Mutating a minibinder against a Bacillales octanoyltransferase

A phenylalanine on a strand, with lysine and arginine side chains nearby, marks this binding site on an octanoyltransferase from Bacillales. The binder is a 90-residue miniprotein. Every structure here, like every gain, loss or tie, is estimated by computation rather than measured.

Target sequence: MFAVERLGKVPYMETWDKQKELVKQIDQGLIPNQLLLLEHPHTITMGRGSHVENLLFSKEQYEQQGIRVVEIDRGGDVTYHGPGQLVGYPIFFLGEGNYDAHSYLRSLEEVLIRTLKHWGIEAGRKEPYTGAWVGDVKIAAIGVKFNRGRTRRGYITSHGFALNVNTDLRYFNMIIPCGIQEYGVTSMEKLLGQKVDLNEVMDQVVKSFQDVFGWDLVKN

Starting binder sequence: MSEEELRILRIRPGEDAAALIRERAARLPSPRLRRVAEEAVDFLEPEEAAAAETVPRGDIIIEFLEEDDEGEVEIDIWWDGDELIVRFED

Modelled complex:
Amino acid sequence: MFAVERLGKVPYMETWDKQKELVKQIDQGLIPNQLLLLEHPHTITMGRGSHVENLLFSKEQYEQQGIRVVEIDRGGDVTYHGPGQLVGYPIFFLGEGNYDAHSYLRSLEEVLIRTLKHWGIEAGRKEPYTGAWVGDVKIAAIGVKFNRGRTRRGYITSHGFALNVNTDLRYFNMIIPCGIQEYGVTSMEKLLGQKVDLNEVMDQVVKSFQDVFGWDLVKN
Amino acid sequence: MSEEELRILRIRPGEDAAALIRERAARLPSPRLRRVAEEAVDFLEPEEAAAAETVPRGDIIIEFLEEDDEGEVEIDIWWDGDELIVRFED
């Protein structure tokens, strides 16, 4: 079972703190699995696999453009978050033997692929990269962390995915994320020629999580 | 080699990750790091998942943490391209 929380547009650091607290509570068995769905203000994040040369500007220069730069503990390289991008943070307990790291990433990709199909967008996977791809262009990024359970055998996930729904893709020109120099990025808006209702995308994401993970929503 | 350099281990394809992690943990001051290192090694070497996953590993970080009255020790694992990066913190 999992609960869903739709947070609106929330600063990155607040939701990172929230994720840390949820990981602790789930590890202690105090709450069910959580899926956070939200947007961020303009933010560049640097994951553990980040290469400093993938930042084109100084932190001060980014801040002058209204873009906050943060270093964080997710997997992957540099990426961008901003208004119109649907961010999903699944904070899930994965018991020993139920999921490994590869199967979890593939499950997140499958969630995104099924969600996009609802709008007739045929997304897929692209070796050796993660995420959701439409041909040779990336529509969603994935970066995750597995937190070892302290009181339960298994892992609690944090971070997750970012799906370009109505994202202003020009902001990706301010970084060099893994693969972007050879390949571009796209969005649902760009592919469909019109803005997409973010709430409808969130509804389909939730349905896709239920289908892919085989879990029910927590009823209230 | 500086203390900071000892806390970062880079493992290239074809190298024995388990042996390198254990060897490095033994050179660091905290004996608790050896216990956490065994958890990290066990995670990296599942019996049947030896090879051939096509998903890029660079989008994953795995944290092993031990916390008690004496404080906290941590091992983090992530990928930089095809190199495995292991960071030790006590």

The binder's second strand pairs with the backbone of target Val144, Phe146 and Arg148, and binder Ile60 and Ile62 rest against that phenylalanine. Its third helix and third strand add further contacts. Each variant is made from the current lead, the best design up to that point.

What happens when R57H and E66P enter the starting design? The result is a large predicted loss. Neither binder Arg57, in a loop, nor Glu66, in the second strand, has a steady target contact, and the variant cannot be placed reliably. Proline may disrupt the strand, though its effect is not separated from the histidine's.

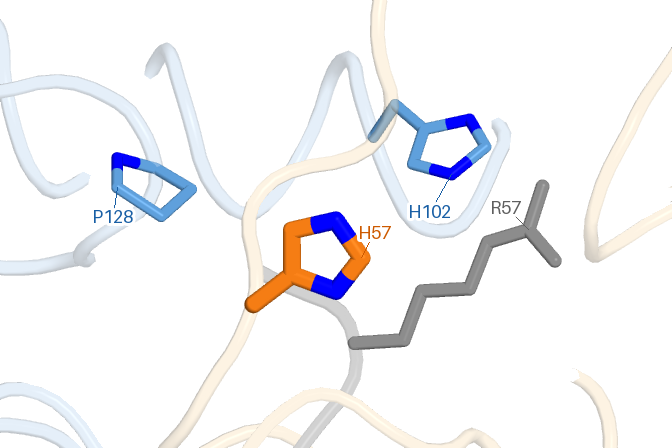
R57H is shown with target His102 and Pro128, with the old side chain gray, the new one orange and target residues blue. Dashes in these pictures mark polar contacts in a single prediction; the text counts only contacts that most of the models share.

How do L33I, D59G and E63N fare together? The prediction is essentially unchanged, and they are not kept. Binder position 33 has no steady contact either way. Gly59 gives up aspartate's contacts with target Thr130, and Asn63 loses glutamate's salt bridge to target Lys145. The pose shifts, but both positions keep their backbone hydrogen bonds, which may cushion the change.

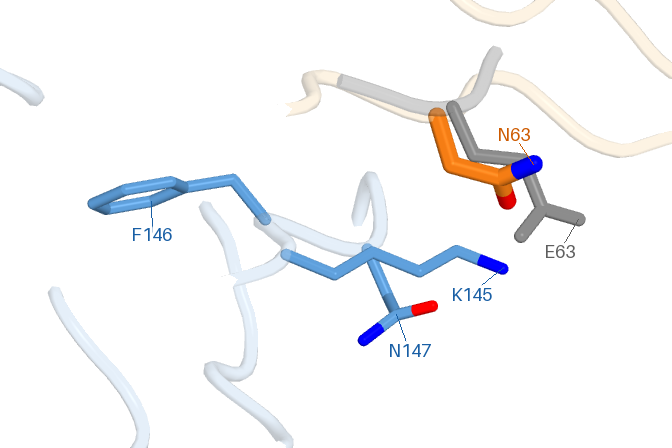
E63N is shown with target Lys145, Phe146 and Asn147.

What does E63I do alone? It ties in the prediction, so glutamate stays. Isoleucine lies against target Asp73 and Lys145, without the former salt bridge or backbone bonds to Phe146 and Arg148. New packing may offset those polar contacts.

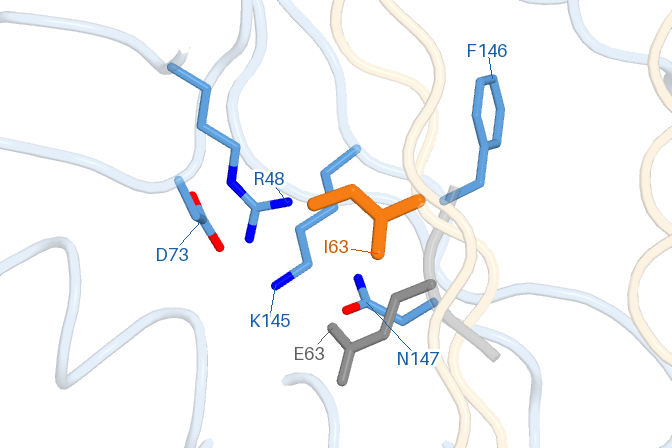
E63I is shown with target Arg48, Asp73, Lys145 and Phe146.

Where do E67R and D80I take the design? They bring a predicted loss, with no dependable pose. In the current lead, Glu67 touches target Arg150 and Asp80 hydrogen-bonds to target His51. Placing two arginines together or removing that hydrogen bond could each be costly.

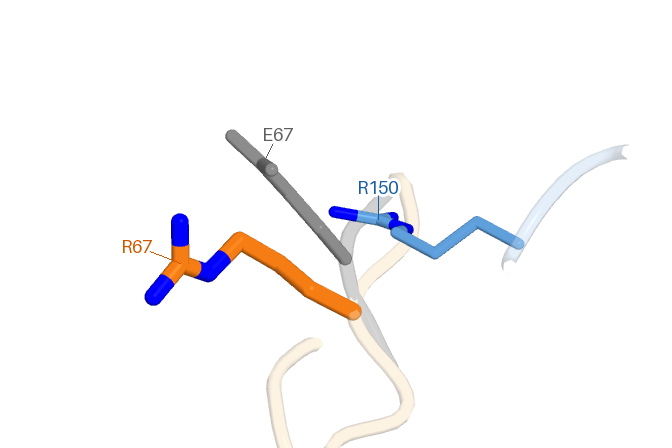
E67R is shown with target Arg150.

What follows from I62M, E67Q and W78Q? A loss is predicted. The original binder residues contact target Phe146, Arg150 and Arg48, respectively, and Trp78 also hydrogen-bonds to the Arg48 backbone. Glutamine lacks tryptophan's broad ring, but the variant's placement is too uncertain to show which change matters.

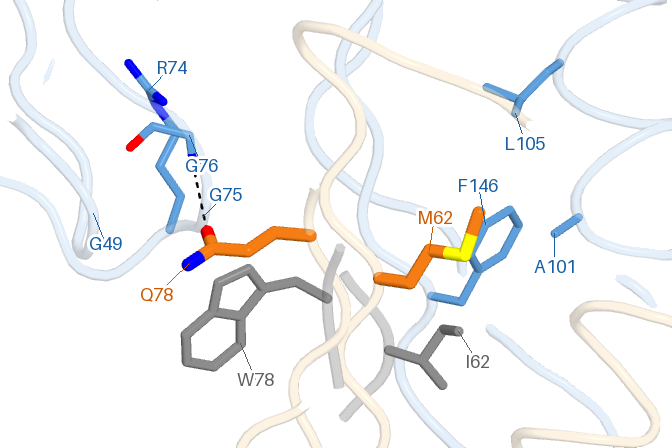
W78Q and I62M are shown with target Gly49, Arg74, Leu105 and Phe146.

How does the loop mutation V55S compare? It gives a predicted loss. Binder Val55 only grazes target His102 and Pro128, and serine grazes those plus Glu127. Such faint contacts do not explain the result.

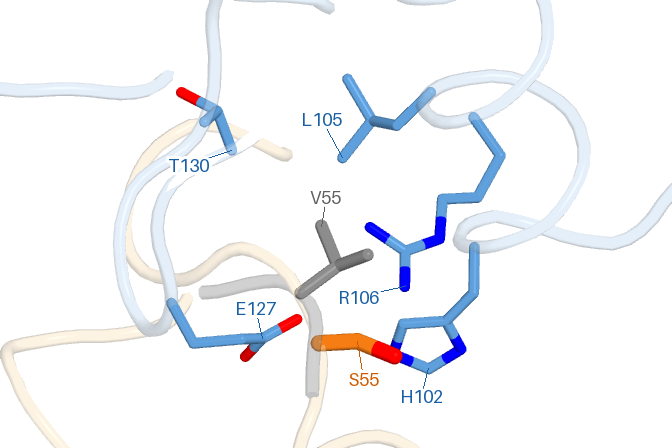
V55S is shown with target His102, Leu105, Arg106 and Glu127.

What comes of P46Y, D59G and I61F? They yield a predicted gain, and this variant becomes the current lead. In the binder's third helix, Pro46 has no steady contact, whereas tyrosine lies against target Tyr99 and Asp100 and hydrogen-bonds to the Gly97 backbone. Binder Gly59 loses its contacts with target Thr130 but keeps its backbone bond to Val144.

Binder Phe61 preserves the strand pairing and packing against target Arg48 and Asp73, trading Arg74 and Gly75 for Lys145. Elsewhere, binder Glu47 gains a hydrogen bond to target Ala101 while nearing the like-charged Asp100, and binder Asp76 loses its salt bridge to target Arg48. The added aromatic surface plausibly helps, though no single mutation can take the credit.

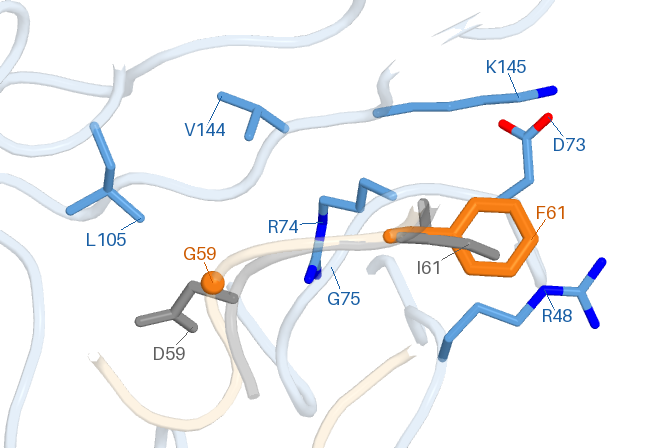
I61F and D59G are shown with target Arg48, Asp73, Val144 and Lys145.

What is the effect of I62V? A gain is predicted, and the mutation is carried forward. Valine, one carbon smaller, still meets target Phe146, while binder Phe64 gains contact with target Arg148. The smaller branched side chain may let the paired strands settle together more comfortably.

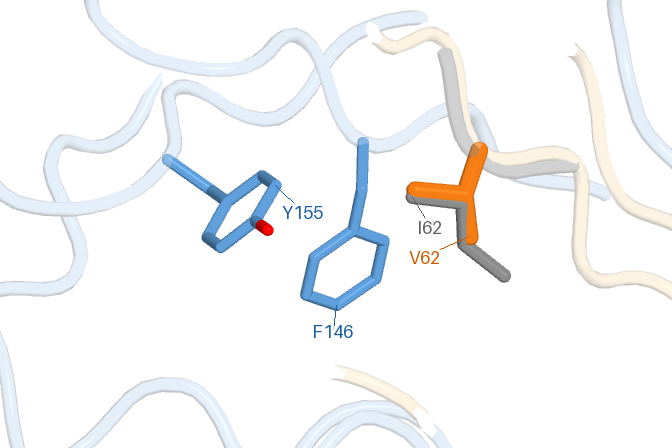
I62V is shown with target Phe146 and Tyr155.

How does the design respond to L65Q? The prediction stays about level, and leucine is retained. Glutamine lies more fully against target Arg150, which leucine only brushes, but the extra contact brings no evident benefit.

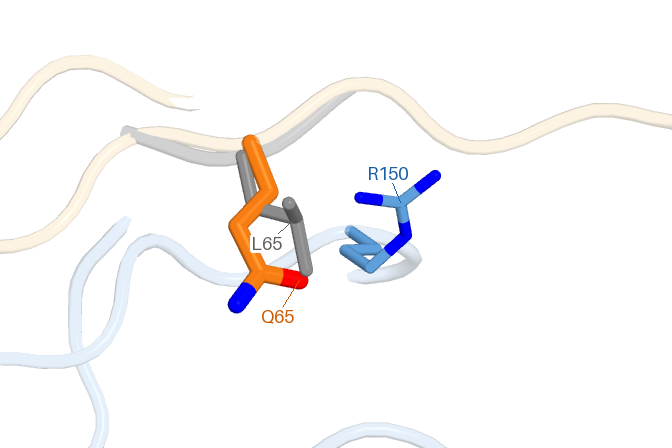
L65Q is shown with target Arg150.

What do E48L and R57L do as a pair? They produce a predicted gain and join the current lead. Binder position 48 has no steady contact before or after, and position 57 loses a glancing one with target Pro128. Binder Glu39 switches its salt bridge from target Arg148 to Arg150. Neither leucine engages the target, so direct contacts leave the gain unexplained.

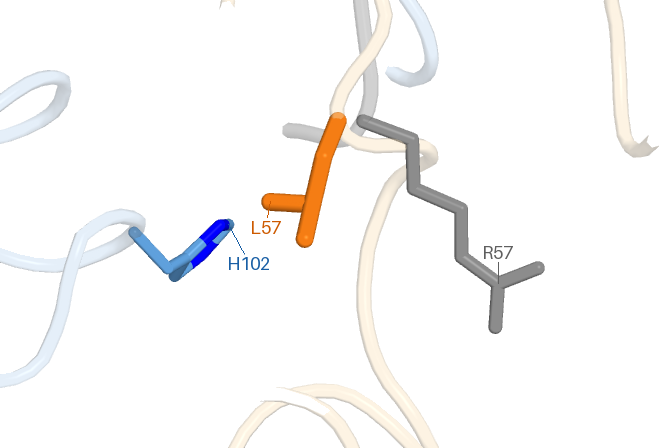
R57L is shown with target His102.

How do L6R, L65R and E66Y turn out? The predicted loss is large. In the current lead, the Leu65 backbone now hydrogen-bonds to target Arg150, and binder Glu66 brushes the same residue. Both contacts vanish, while binder position 6 stays out of the interface. Repulsion between arginines is one possible cause.

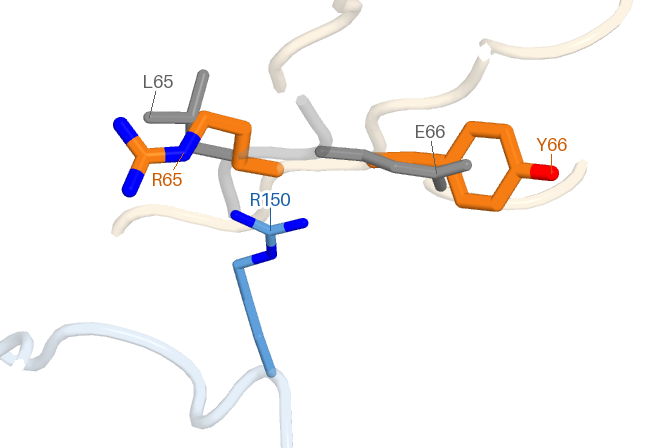
L65R and E66Y are shown with target Arg150.

What happens when E63N accompanies L65R? A large loss is predicted. Binder Asn63 keeps its backbone bonds but forms no salt bridge with target Lys145, and binder Arg65 only skims target Arg150, without the hydrogen bond. Both mutations make the strand more positive beside a basic patch, probably a poor match.

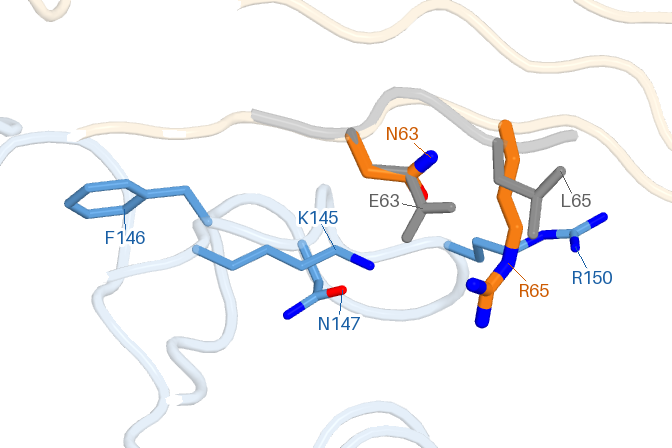
E63N and L65R are shown with target Lys145, Phe146, Asn147 and Arg150.

What does L65R do by itself? It causes a predicted loss, even though the backbone bond to target Arg150 survives. Binder Glu47 also comes close to the like-charged target Glu96. Since neutral glutamine is tolerated at position 65 in an earlier lead, positive charge beside Arg150 is a reasonable suspect.

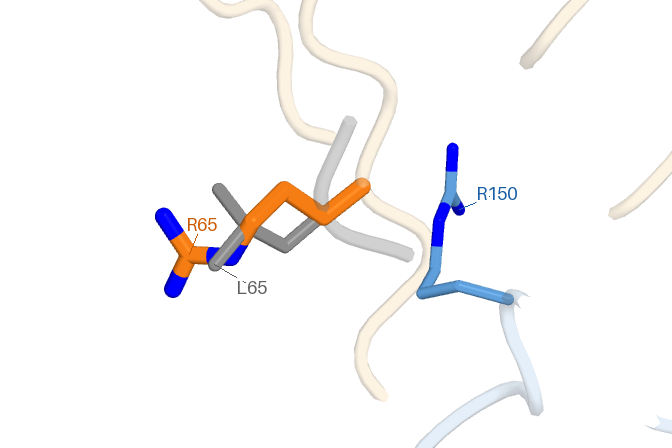
L65R is shown with target Arg150.

Where do L44F and E63N leave the design? They leave it with a large predicted loss. Binder position 44, in the third helix, has no steady target contact with either side chain. The salt bridge to target Lys145 goes, as do the bonds from binder Glu39 and Leu65 to target Arg150. The bulkier phenylalanine might disturb the binder's own packing.

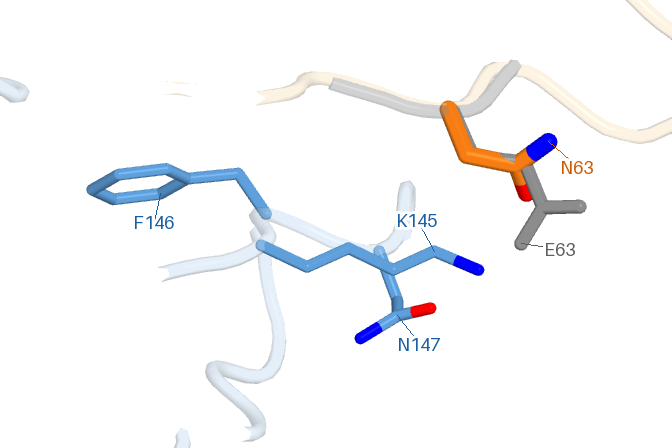
E63N is shown with target Lys145, Phe146 and Asn147.

How does E63N fare on its own? The outcome is a predicted loss. Asparagine retains the backbone pairing and still touches target Lys145, but lacks the salt bridge. That attraction seems to outweigh glutamate's closeness to target Asp73 here. Its value apparently depends on context, since variants of the starting design drop it without a net cost.

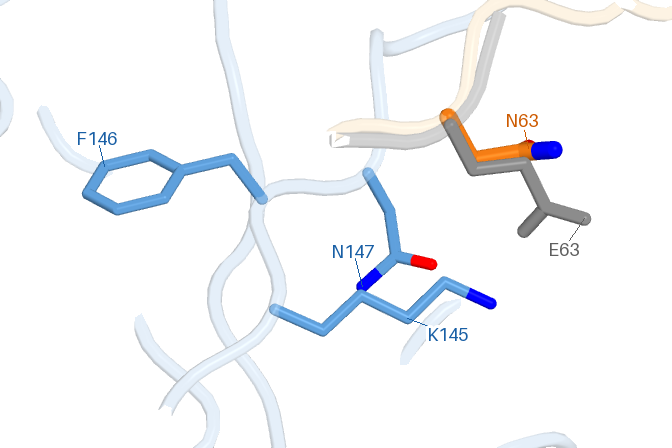
E63N is shown with target Lys145, Phe146 and Asn147.

What results from E63N, L65R and W79E? Together they give a large predicted loss. The binder loses its salt bridge to target Lys145 and its backbone bonds to Arg148 and Arg150, suggesting that this end of the strand loosens. Binder position 79 barely reaches target Gly49 either way, and its share is unclear because the other two mutations already give a large loss.

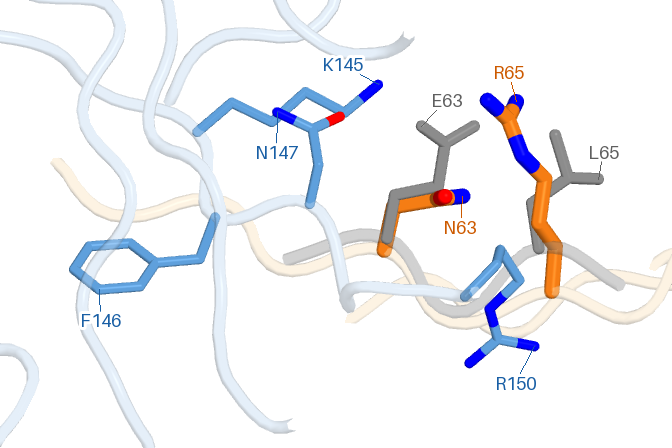
E63N and L65R are shown with target Lys145, Phe146, Asn147 and Arg150.

How do E39D, P56N and F64Y compare with the current lead? They amount to a predicted loss. Binder Asn56 keeps proline's contact with target Pro128 and adds packing and hydrogen bonds with Arg106 and Tyr129, and binder Phe43 gains contacts too. However, the shorter Asp39 loses the salt bridge to target Arg150, and binder Leu65 loses its bond there. Binder Tyr64 keeps target Arg148 but leaves Tyr155. The new contacts apparently do not make up for those lost.

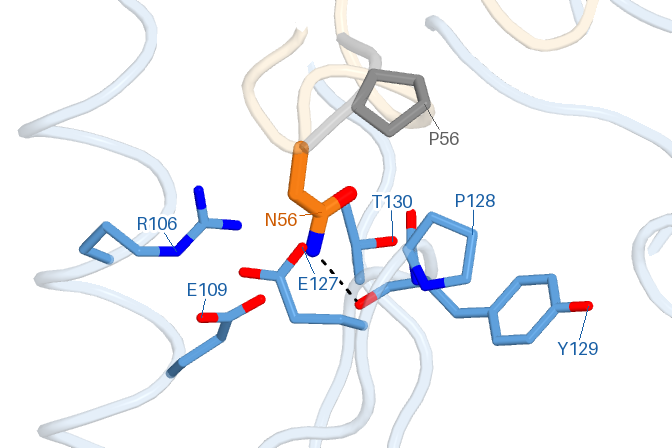
P56N is shown with target Arg106, Pro128 and Tyr129.

What is the effect of Y46M, I60S and W78Q? A large predicted loss follows, and no reliable pose emerges. In the current lead, Tyr46 lies along target Asn98, Tyr99 and Asp100, Ile60 nestles among target Ala101, Leu105 and Phe146, and Trp78 holds target Arg48. Removing two rings and putting serine against a hydrophobic patch probably strips away packing, though the effects cannot be separated.

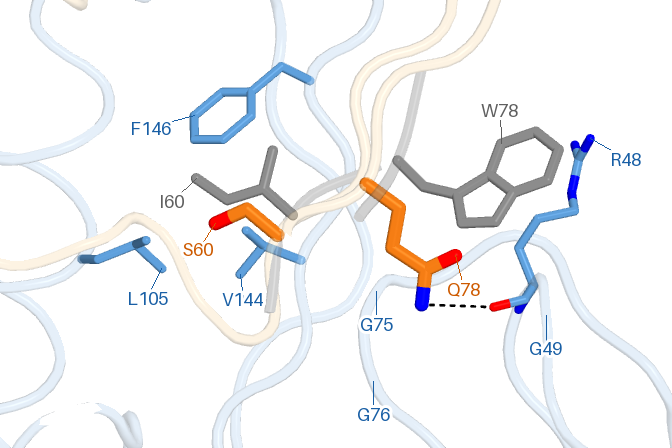
I60S and W78Q are shown with target Arg48, Leu105, Val144 and Phe146.

The best design overall carries P46Y, E48L, R57L, D59G, I61F and I62V. It shows a large predicted gain over the start, with a confidently modelled interface.

Final binder sequence: MSEEELRILRIRPGEDAAALIRERAARLPSPRLRRVAEEAVDFLEYELAAAAETVPLGGIFVEFLEEDDEGEVEIDIWWDGDELIVRFED

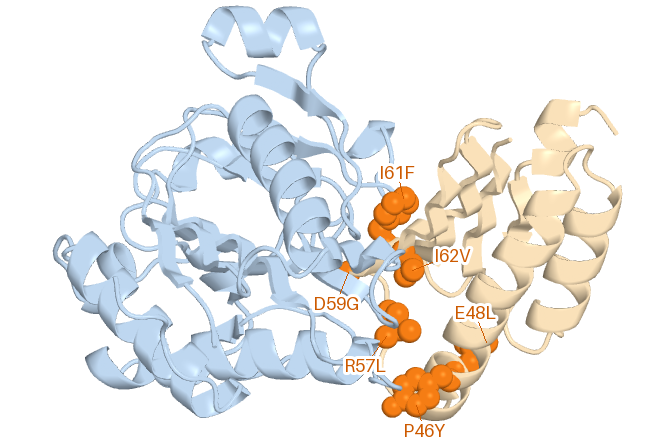
The final complex shows the target in pale blue and the binder in pale orange, with side chains that differ from the start as orange spheres.

For this target, the predictions favor a binder strand that pairs with the backbone of target Val144, Phe146 and Arg148. Hydrophobic side chains support it: binder Ile60 and the compact Val62 against target Phe146, Phe61 against target Arg48 and Lys145, and Phe64 against target Arg148 and Tyr155. Around the strand, the favored design puts aromatic Tyr46 along the target's Tyr99 loop, Trp78 on target Arg48 and polar Asp80 at target His51. Among these positions, only the preference for valine at 62 is isolated by a single mutation.

At the basic end of the site, the predictions favor glutamate at binder position 63 for target Lys145 and an uncharged residue at 65, with binder Glu39 reaching target Arg150. They disfavor arginine at 65 and, in the final setting, asparagine at 63. On the weaker evidence of combined mutations, they also argue against proline in the pairing strand and against smaller, polar replacements for binder Ile60 and Trp78.